The target is bS20, a protein of the small ribosomal subunit of Streptococcus pyogenes serotype M4. Its binding site is a largely helical surface rich in lysine and arginine, with a short loop between helices. The binder is an antibody Fv.

Target sequence: MEVKTLANIKSAIKRAELNVKANEKNSAQKSAMRTAIKAFEANPSEELFRAASSSIDKAESKGLIHKNKASRDKARLAAKLG

Starting design: VH: QVQLVQSGAEVKKPGASVKVSCKAFGYTSTGYVIHWVRQAPGQGLEWVGWILPLNGDTNYAQKFQGRVTMTRDTSISTAYMELSRLRSDDTAVYYCAREGDGITGISIWGQGTMVTVSS VL: DIQMTQSPSSVSASVGDRVTIACRASESISDDLNWYQQRPGKAPQLLIYAASTLHSGVPSRFSGSGSGTDFTLTINSLQPEDFATYYCQQDNDPYVTFGGGTKLEIK

Predicted starting complex, target first:
Amino acid sequence: MEVKTLANIKSAIKRAELNVKANEKNSAQKSAMRTAIKAFEANPSEELFRAASSSIDKAESKGLIHKNKASRDKARLAAKLG
Amino acid sequence: QVQLVQSGAEVKKPGASVKVSCKAFGYTSTGYVIHWVRQAPGQGLEWVGWILPLNGDTNYAQKFQGRVTMTRDTSISTAYMELSRLRSDDTAVYYCAREGDGITGISIWGQGTMVTVSS
Amino acid sequence: DIQMTQSPSSVSASVGDRVTIACRASESISDDLNWYQQRPGKAPQLLIYAASTLHSGVPSRFSGSGSGTDFTLTINSLQPEDFATYYCQQDNDPYVTFGGGTKLEIK
């Protein structure tokens, strides 16, 4: 079994914390996207689908999510229109 | 309660195929992706692919392209994974698992199906 | 494919300890990182999604942090039921990948 040193774990913690700080201004946009997705899922409609899909597209265009994730997430939502 | 129930253990010879079933209980929506994940004895989790039951769209890990086929029968709420041209390193527990609401992580897991490939 | 590297591969700890395990992605995945616990002989269970959000029913001693390429899972007061293997996972279409796992053993 491999045992990682305490110094390596402390470095990983510091990098994770720095990355969170670096992304604070983007987290509001991702939160808005997740809120729109949850609203659509609670009450599926074409209006709420368009709002959620638009929010996914906006996040993708700003580089907050990968294009493949955006495409898959929209397909999953479209499937729930039914 | 939401639950995935898989078919029973299989013993196969090299070169054969296996088809594992995954029946969903406690929900009716076909809009939840079903993942297939395997785990060889003593090893980590390995993603095989997913299927969207609503339309049958699939996405397979590159390692399994050409050997795996995922299908579904929405009338009985069941997804399937078929793996062909089996070899001994395909010996693993095969899990089906459903994504959570809100496009969250993989939150509902079947009990697993042991597939043993031996001569 | 996005590769997920977990460290350490194993760790031994005592009940009551704080344990932190790390996961690194080969390219940025924003906060799209999930953590799973697998107890011996059981299916995996979701612990954390979106890097830091606890799944329903998960005890508050579990926490996740990170964004981009570097993520951590922390257990603040290790309990006997926490000895298990922990996996990180990214959900980037078309391919999902798991980390190699971290086996947590009780001393």

All structures and outcomes here are computed, by predicting each complex and scoring its interface, and none is measured. Numbering is sequential along each chain. Binder residues carry VH or VL, and those without a prefix belong to the target.

At the start, VL D31 and VL D32 form salt bridges with K30 and R34, and VH E99 forms one with R76. VH I103 rests against D73 and R76, while the VL framework lies along the helix running from I9 to N23. Each mutant is built on the best design so far, called the reference, and compared with it.

What happens when VH G31→W is paired with VL D31→E? The mutant ranks far worse. In the reference, VH G31 only grazes R76 and A79, while VL D31 pairs with K30 and R34. The mutant cannot be placed reliably on the target, so its contacts cannot tell us whether the bulky ring, the longer acid or both are responsible.

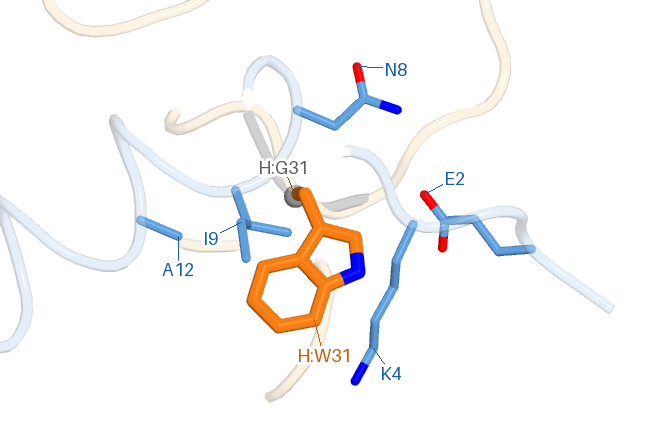
VH G31→W near E2, K4, N8, I9 and A12, with the old binder laid onto the new pose, the old side chain gray, the new one orange and target residues blue. These views use one predicted model apiece and draw its polar contacts as dashes; only those that persist from model to model count as bonds in the text.

How does VH W50→E fare? Predicted affinity is far higher, and this becomes the reference. The CDR-H2 tryptophan lay against R72, whereas the glutamate only brushes R72 and R76. An acid plausibly suits these arginines better than a large ring does. The gain may also come from elsewhere: VH L52 now meets R76, and VL N92 and VL D93 engage H66 in the target's loop.

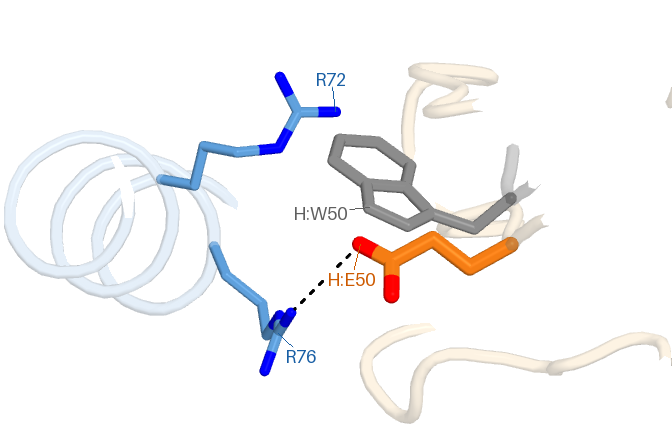
VH W50→E beside R72 and R76.

What does VL N92→Y do in CDR-L3? Computed binding goes down. The asparagine hydrogen-bonds to the backbone of L64, and its own backbone bonds with that of H66. Tyrosine trades these for a bond to the backbone of G63, and VL S30 also loses its bond to L64. The larger residue seems to disturb the fit against this loop.

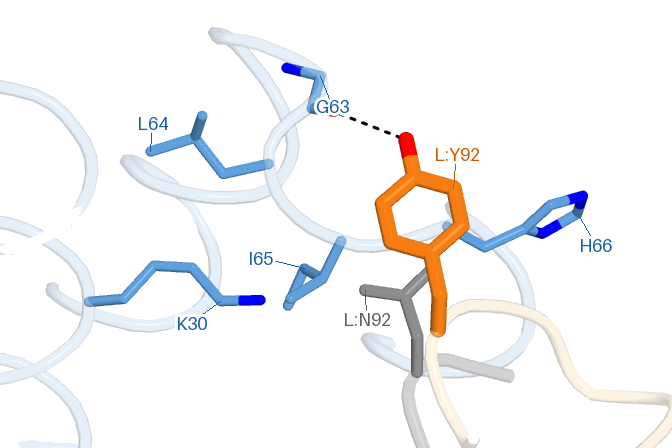
VL N92→Y with K30 and the loop from G63 to H66.

Does reversing a charge with VH D57→R matter? The mutant ranks about the same, and the reference stays. Neither side chain at this CDR-H2 position keeps a lasting contact with the target, which may be why the swap is tolerated.

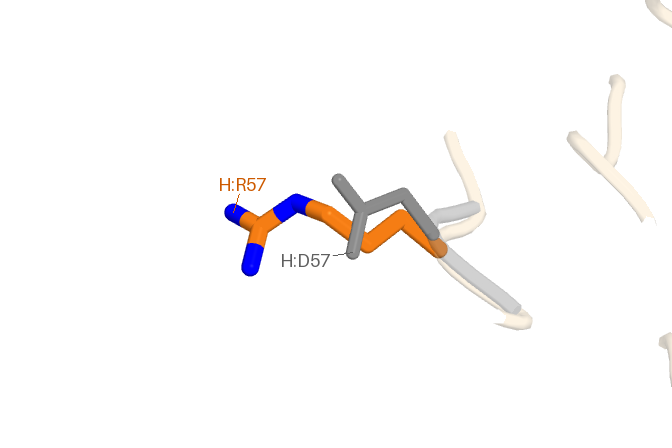
VH D57→R, with no target residue near enough to draw.

What about VH N59→Q together with VH I103→F? Predicted affinity is essentially unchanged, and neither edit is kept. Glutamine gives up the asparagine's contact with R72. In CDR-H3, phenylalanine retains the isoleucine's contacts with I37, D73 and R76 and also reaches L77. A loss and a gain may cancel, or both edits may matter little.

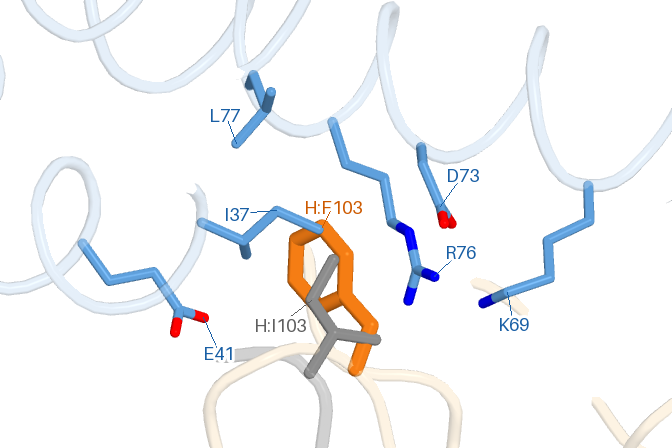
VH I103→F among I37, D73, R76 and L77.

How does the design respond to VL S30→G? It is strongly disfavored by the calculation. This CDR-L1 serine hydrogen-bonds to K30 and to the backbone of L64, and nestles against L64 as well. Glycine has no hydroxyl and keeps none of this. Small as it is, the serine appears to be an anchor spanning a target helix and the loop.

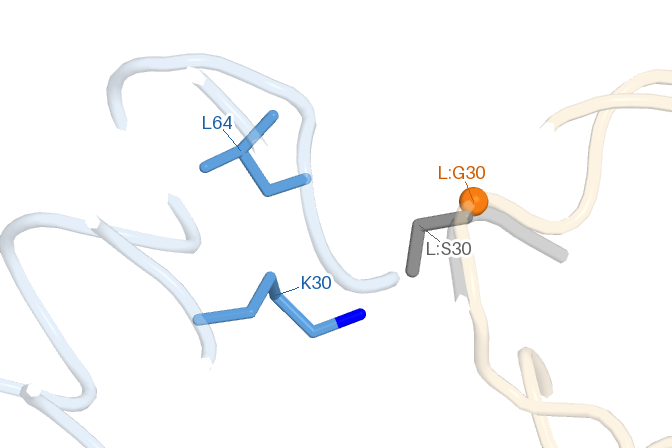
VL S30→G next to K30 and L64.

What if VH D57→R and VL N92→Y are combined? The pair is inferior by the score. VH R57 still finds no steady partner. VL Y92 leans on I65 and H66 and bonds to the G63 backbone, but the asparagine's bonds are gone, as is the one from VL S30 to L64. Given how each edit behaves alone, the tyrosine is the likely cause.

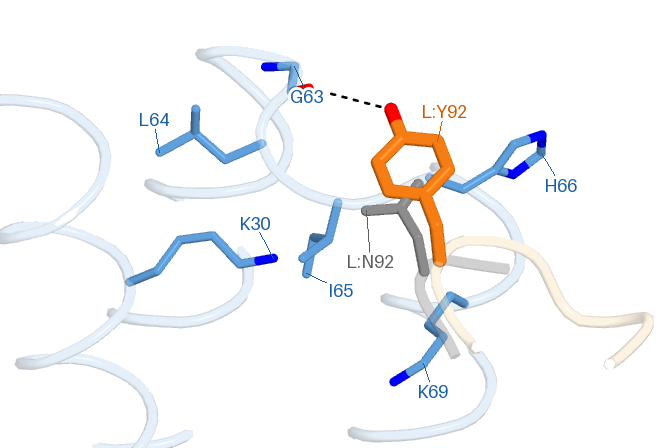
VL N92→Y with K30, K69 and the loop from G63 to H66.

And VH D57→R with VL P94→D? This mutant ranks slightly better, and both edits enter the reference. VH R57 remains out of steady contact. In CDR-L3, the proline touched N68, K69 and R72, while the aspartate touches only N68, and VL D91 gains a backbone hydrogen bond to K69. Since the VH edit alone is neutral, the aspartate probably supplies the small gain, perhaps through its charge near K69 and R72.

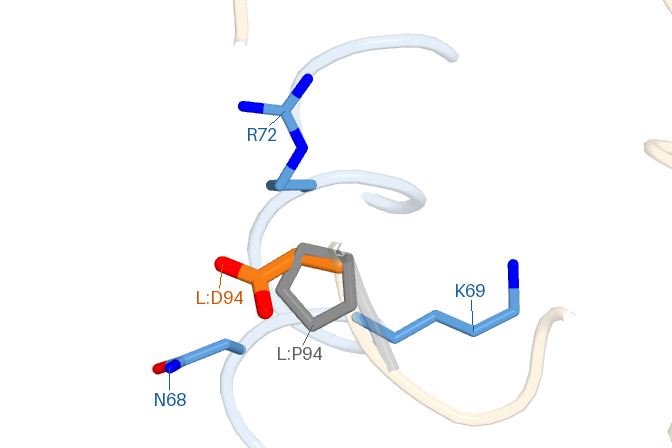
VL P94→D beside N68, K69 and R72.

Where do VH V33→L and VL N92→Y lead together? Computed binding drops sharply. In CDR-H1, leucine presses on R76, which valine only skimmed. The tyrosine makes just glancing contact with the target's loop in place of the asparagine's hydrogen bonds, and VL S30 loses its hold on L64. That resembles the earlier tyrosine mutants, though this pair alone cannot apportion the loss.

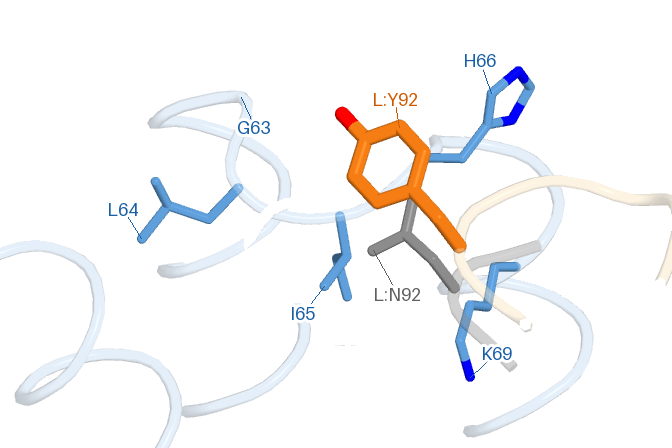
VL N92→Y with K69 and the loop from G63 to H66.

What does VH V33→L do by itself? It ranks worse, though less severely than the pair, suggesting that both edits cost something there. Leucine again makes fuller contact with R76 than valine does, so the contacts offer no clear explanation for the decline.

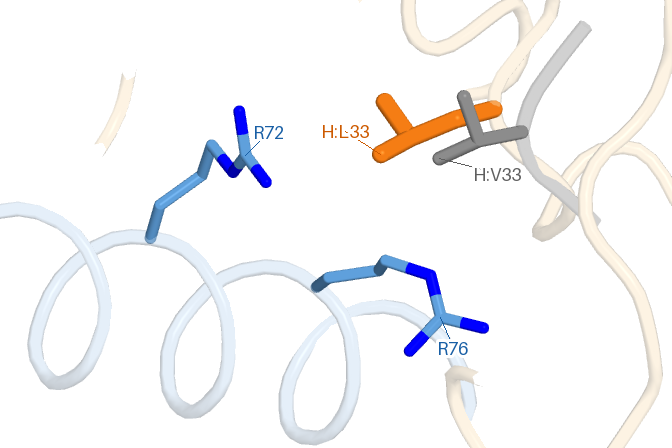
VH V33→L near R72 and R76.

How does VL S30→G behave on the current reference? Predicted affinity is again far lower. The serine's contacts with K30 and L64 vanish, and this time VL N92 also loses its bonds to L64 and H66. The two VL residues appear to support each other against the loop.

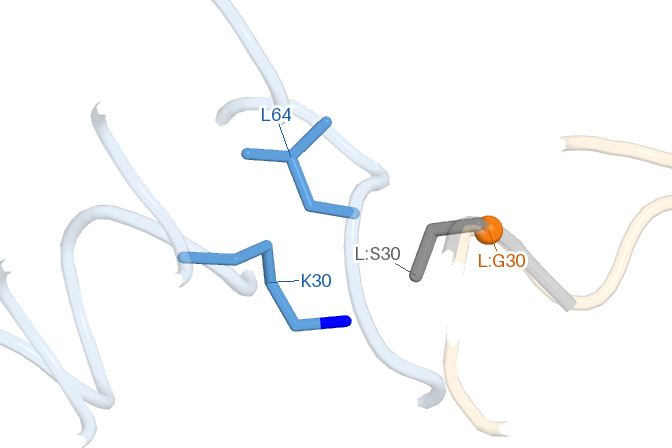
VL S30→G with K30 and L64.

What comes of VH R57→P? It is slightly favored by the calculation and becomes the reference. Neither arginine nor proline holds a contact with the target, although VL E27 gains a hydrogen bond to H66 elsewhere. Proline might stiffen CDR-H2 usefully, but the local contacts do not explain the gain.

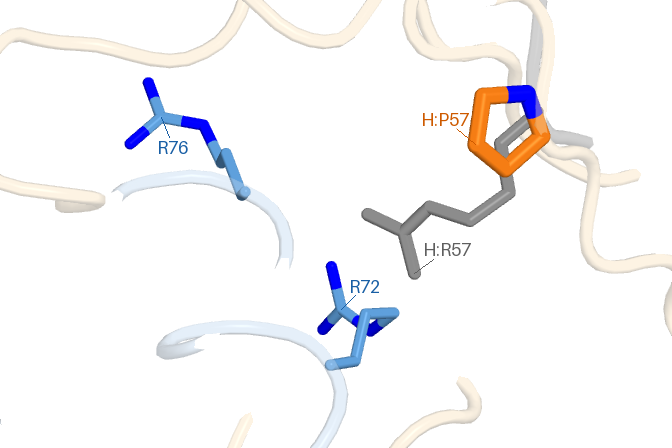
VH R57→P with R72 and R76.

What is the effect of VH I103→T? Computed binding falls. Isoleucine spans I37, D73 and R76, whereas the smaller, more polar threonine reaches only R76. Together with the phenylalanine tolerated in an earlier double mutant, this suggests that the position needs hydrophobic bulk.

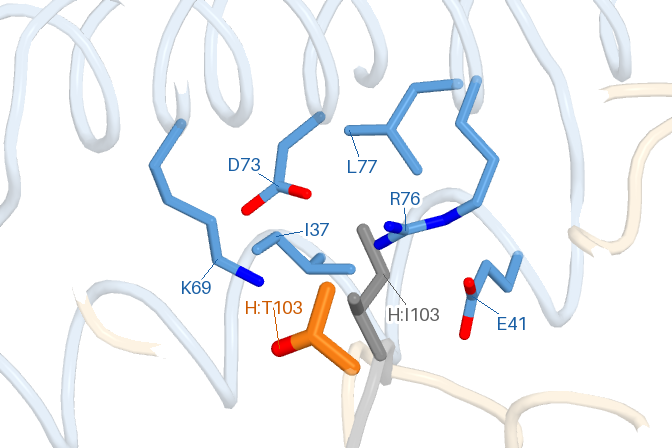
VH I103→T among I37, D73, R76 and L77.

How do VL D91→E and VL D94→P compare with the reference? Together they are inferior by the score. Either acid at VL 91 only grazes K69. The restored proline regains K69 and R72 alongside N68, while VL E27 loses its bond to H66. The result fits a preference for aspartate at VL 94, but the two edits are not separated here.

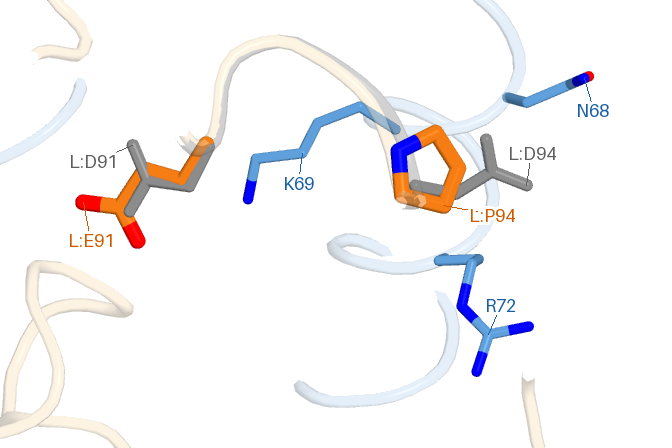
VL D94→P and VL D91→E beside N68, K69 and R72.

What does VL N92→F bring? Predicted affinity is lower. Phenylalanine lies against L64, I65 and H66 and preserves the backbone bond with H66, but its ring cannot replace the asparagine's hydrogen bond to L64. The bonds from VL S30 to L64 and from VL E27 to H66 also go. As with tyrosine, aromatic contact seems a poor exchange for this polar network.

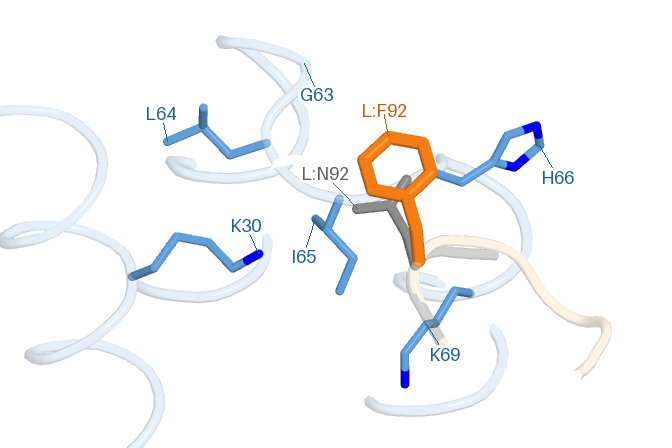
VL N92→F with K30, K69 and the loop from G63 to H66.

The best design overall carries VH W50→E, VH D57→P and VL P94→D. It ranks far better than the start, and its interface is predicted with confidence, with VH E50 forming a salt bridge to R72.

Final design: VH: QVQLVQSGAEVKKPGASVKVSCKAFGYTSTGYVIHWVRQAPGQGLEWVGEILPLNGPTNYAQKFQGRVTMTRDTSISTAYMELSRLRSDDTAVYYCAREGDGITGISIWGQGTMVTVSS VL: DIQMTQSPSSVSASVGDRVTIACRASESISDDLNWYQQRPGKAPQLLIYAASTLHSGVPSRFSGSGSGTDFTLTINSLQPEDFATYYCQQDNDDYVTFGGGTKLEIK

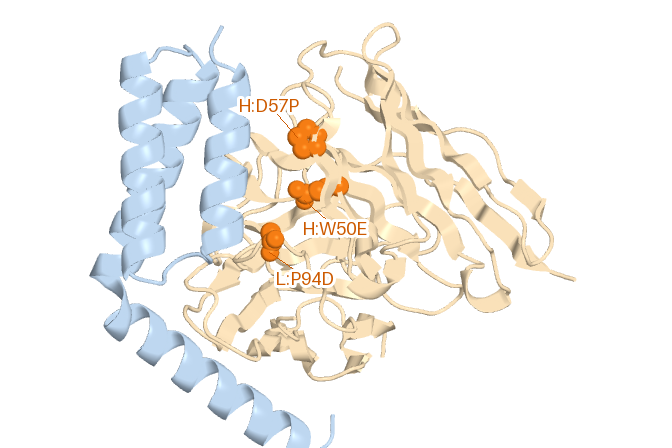
The whole final complex, with the target pale blue, the binder pale orange and side chains that differ from the start as orange spheres.

Against this target, the predictions favor acids facing the basic helices: VL D31 and VL D32 at K30 and R34, VL D70 at R15, VH E99 at R76 and VH E50 at R72. Of these, glutamate in place of tryptophan at VH 50 has the clearest support. Aspartate at VL 94 and proline at VH 57 appear to be small refinements.

At the loop from L64 to H66, they favor small hydrogen-bonding side chains, serine at VL 30 and asparagine at VL 92. At VH 103, they favor a hydrophobic side chain large enough to reach I37. They disfavor glycine at VL 30, aromatic rings at VL 92, threonine at VH 103 and leucine in place of valine at VH 33. Extra contact alone does not reliably raise predicted affinity, especially when it costs hydrogen bonds to the backbone of the target's loop.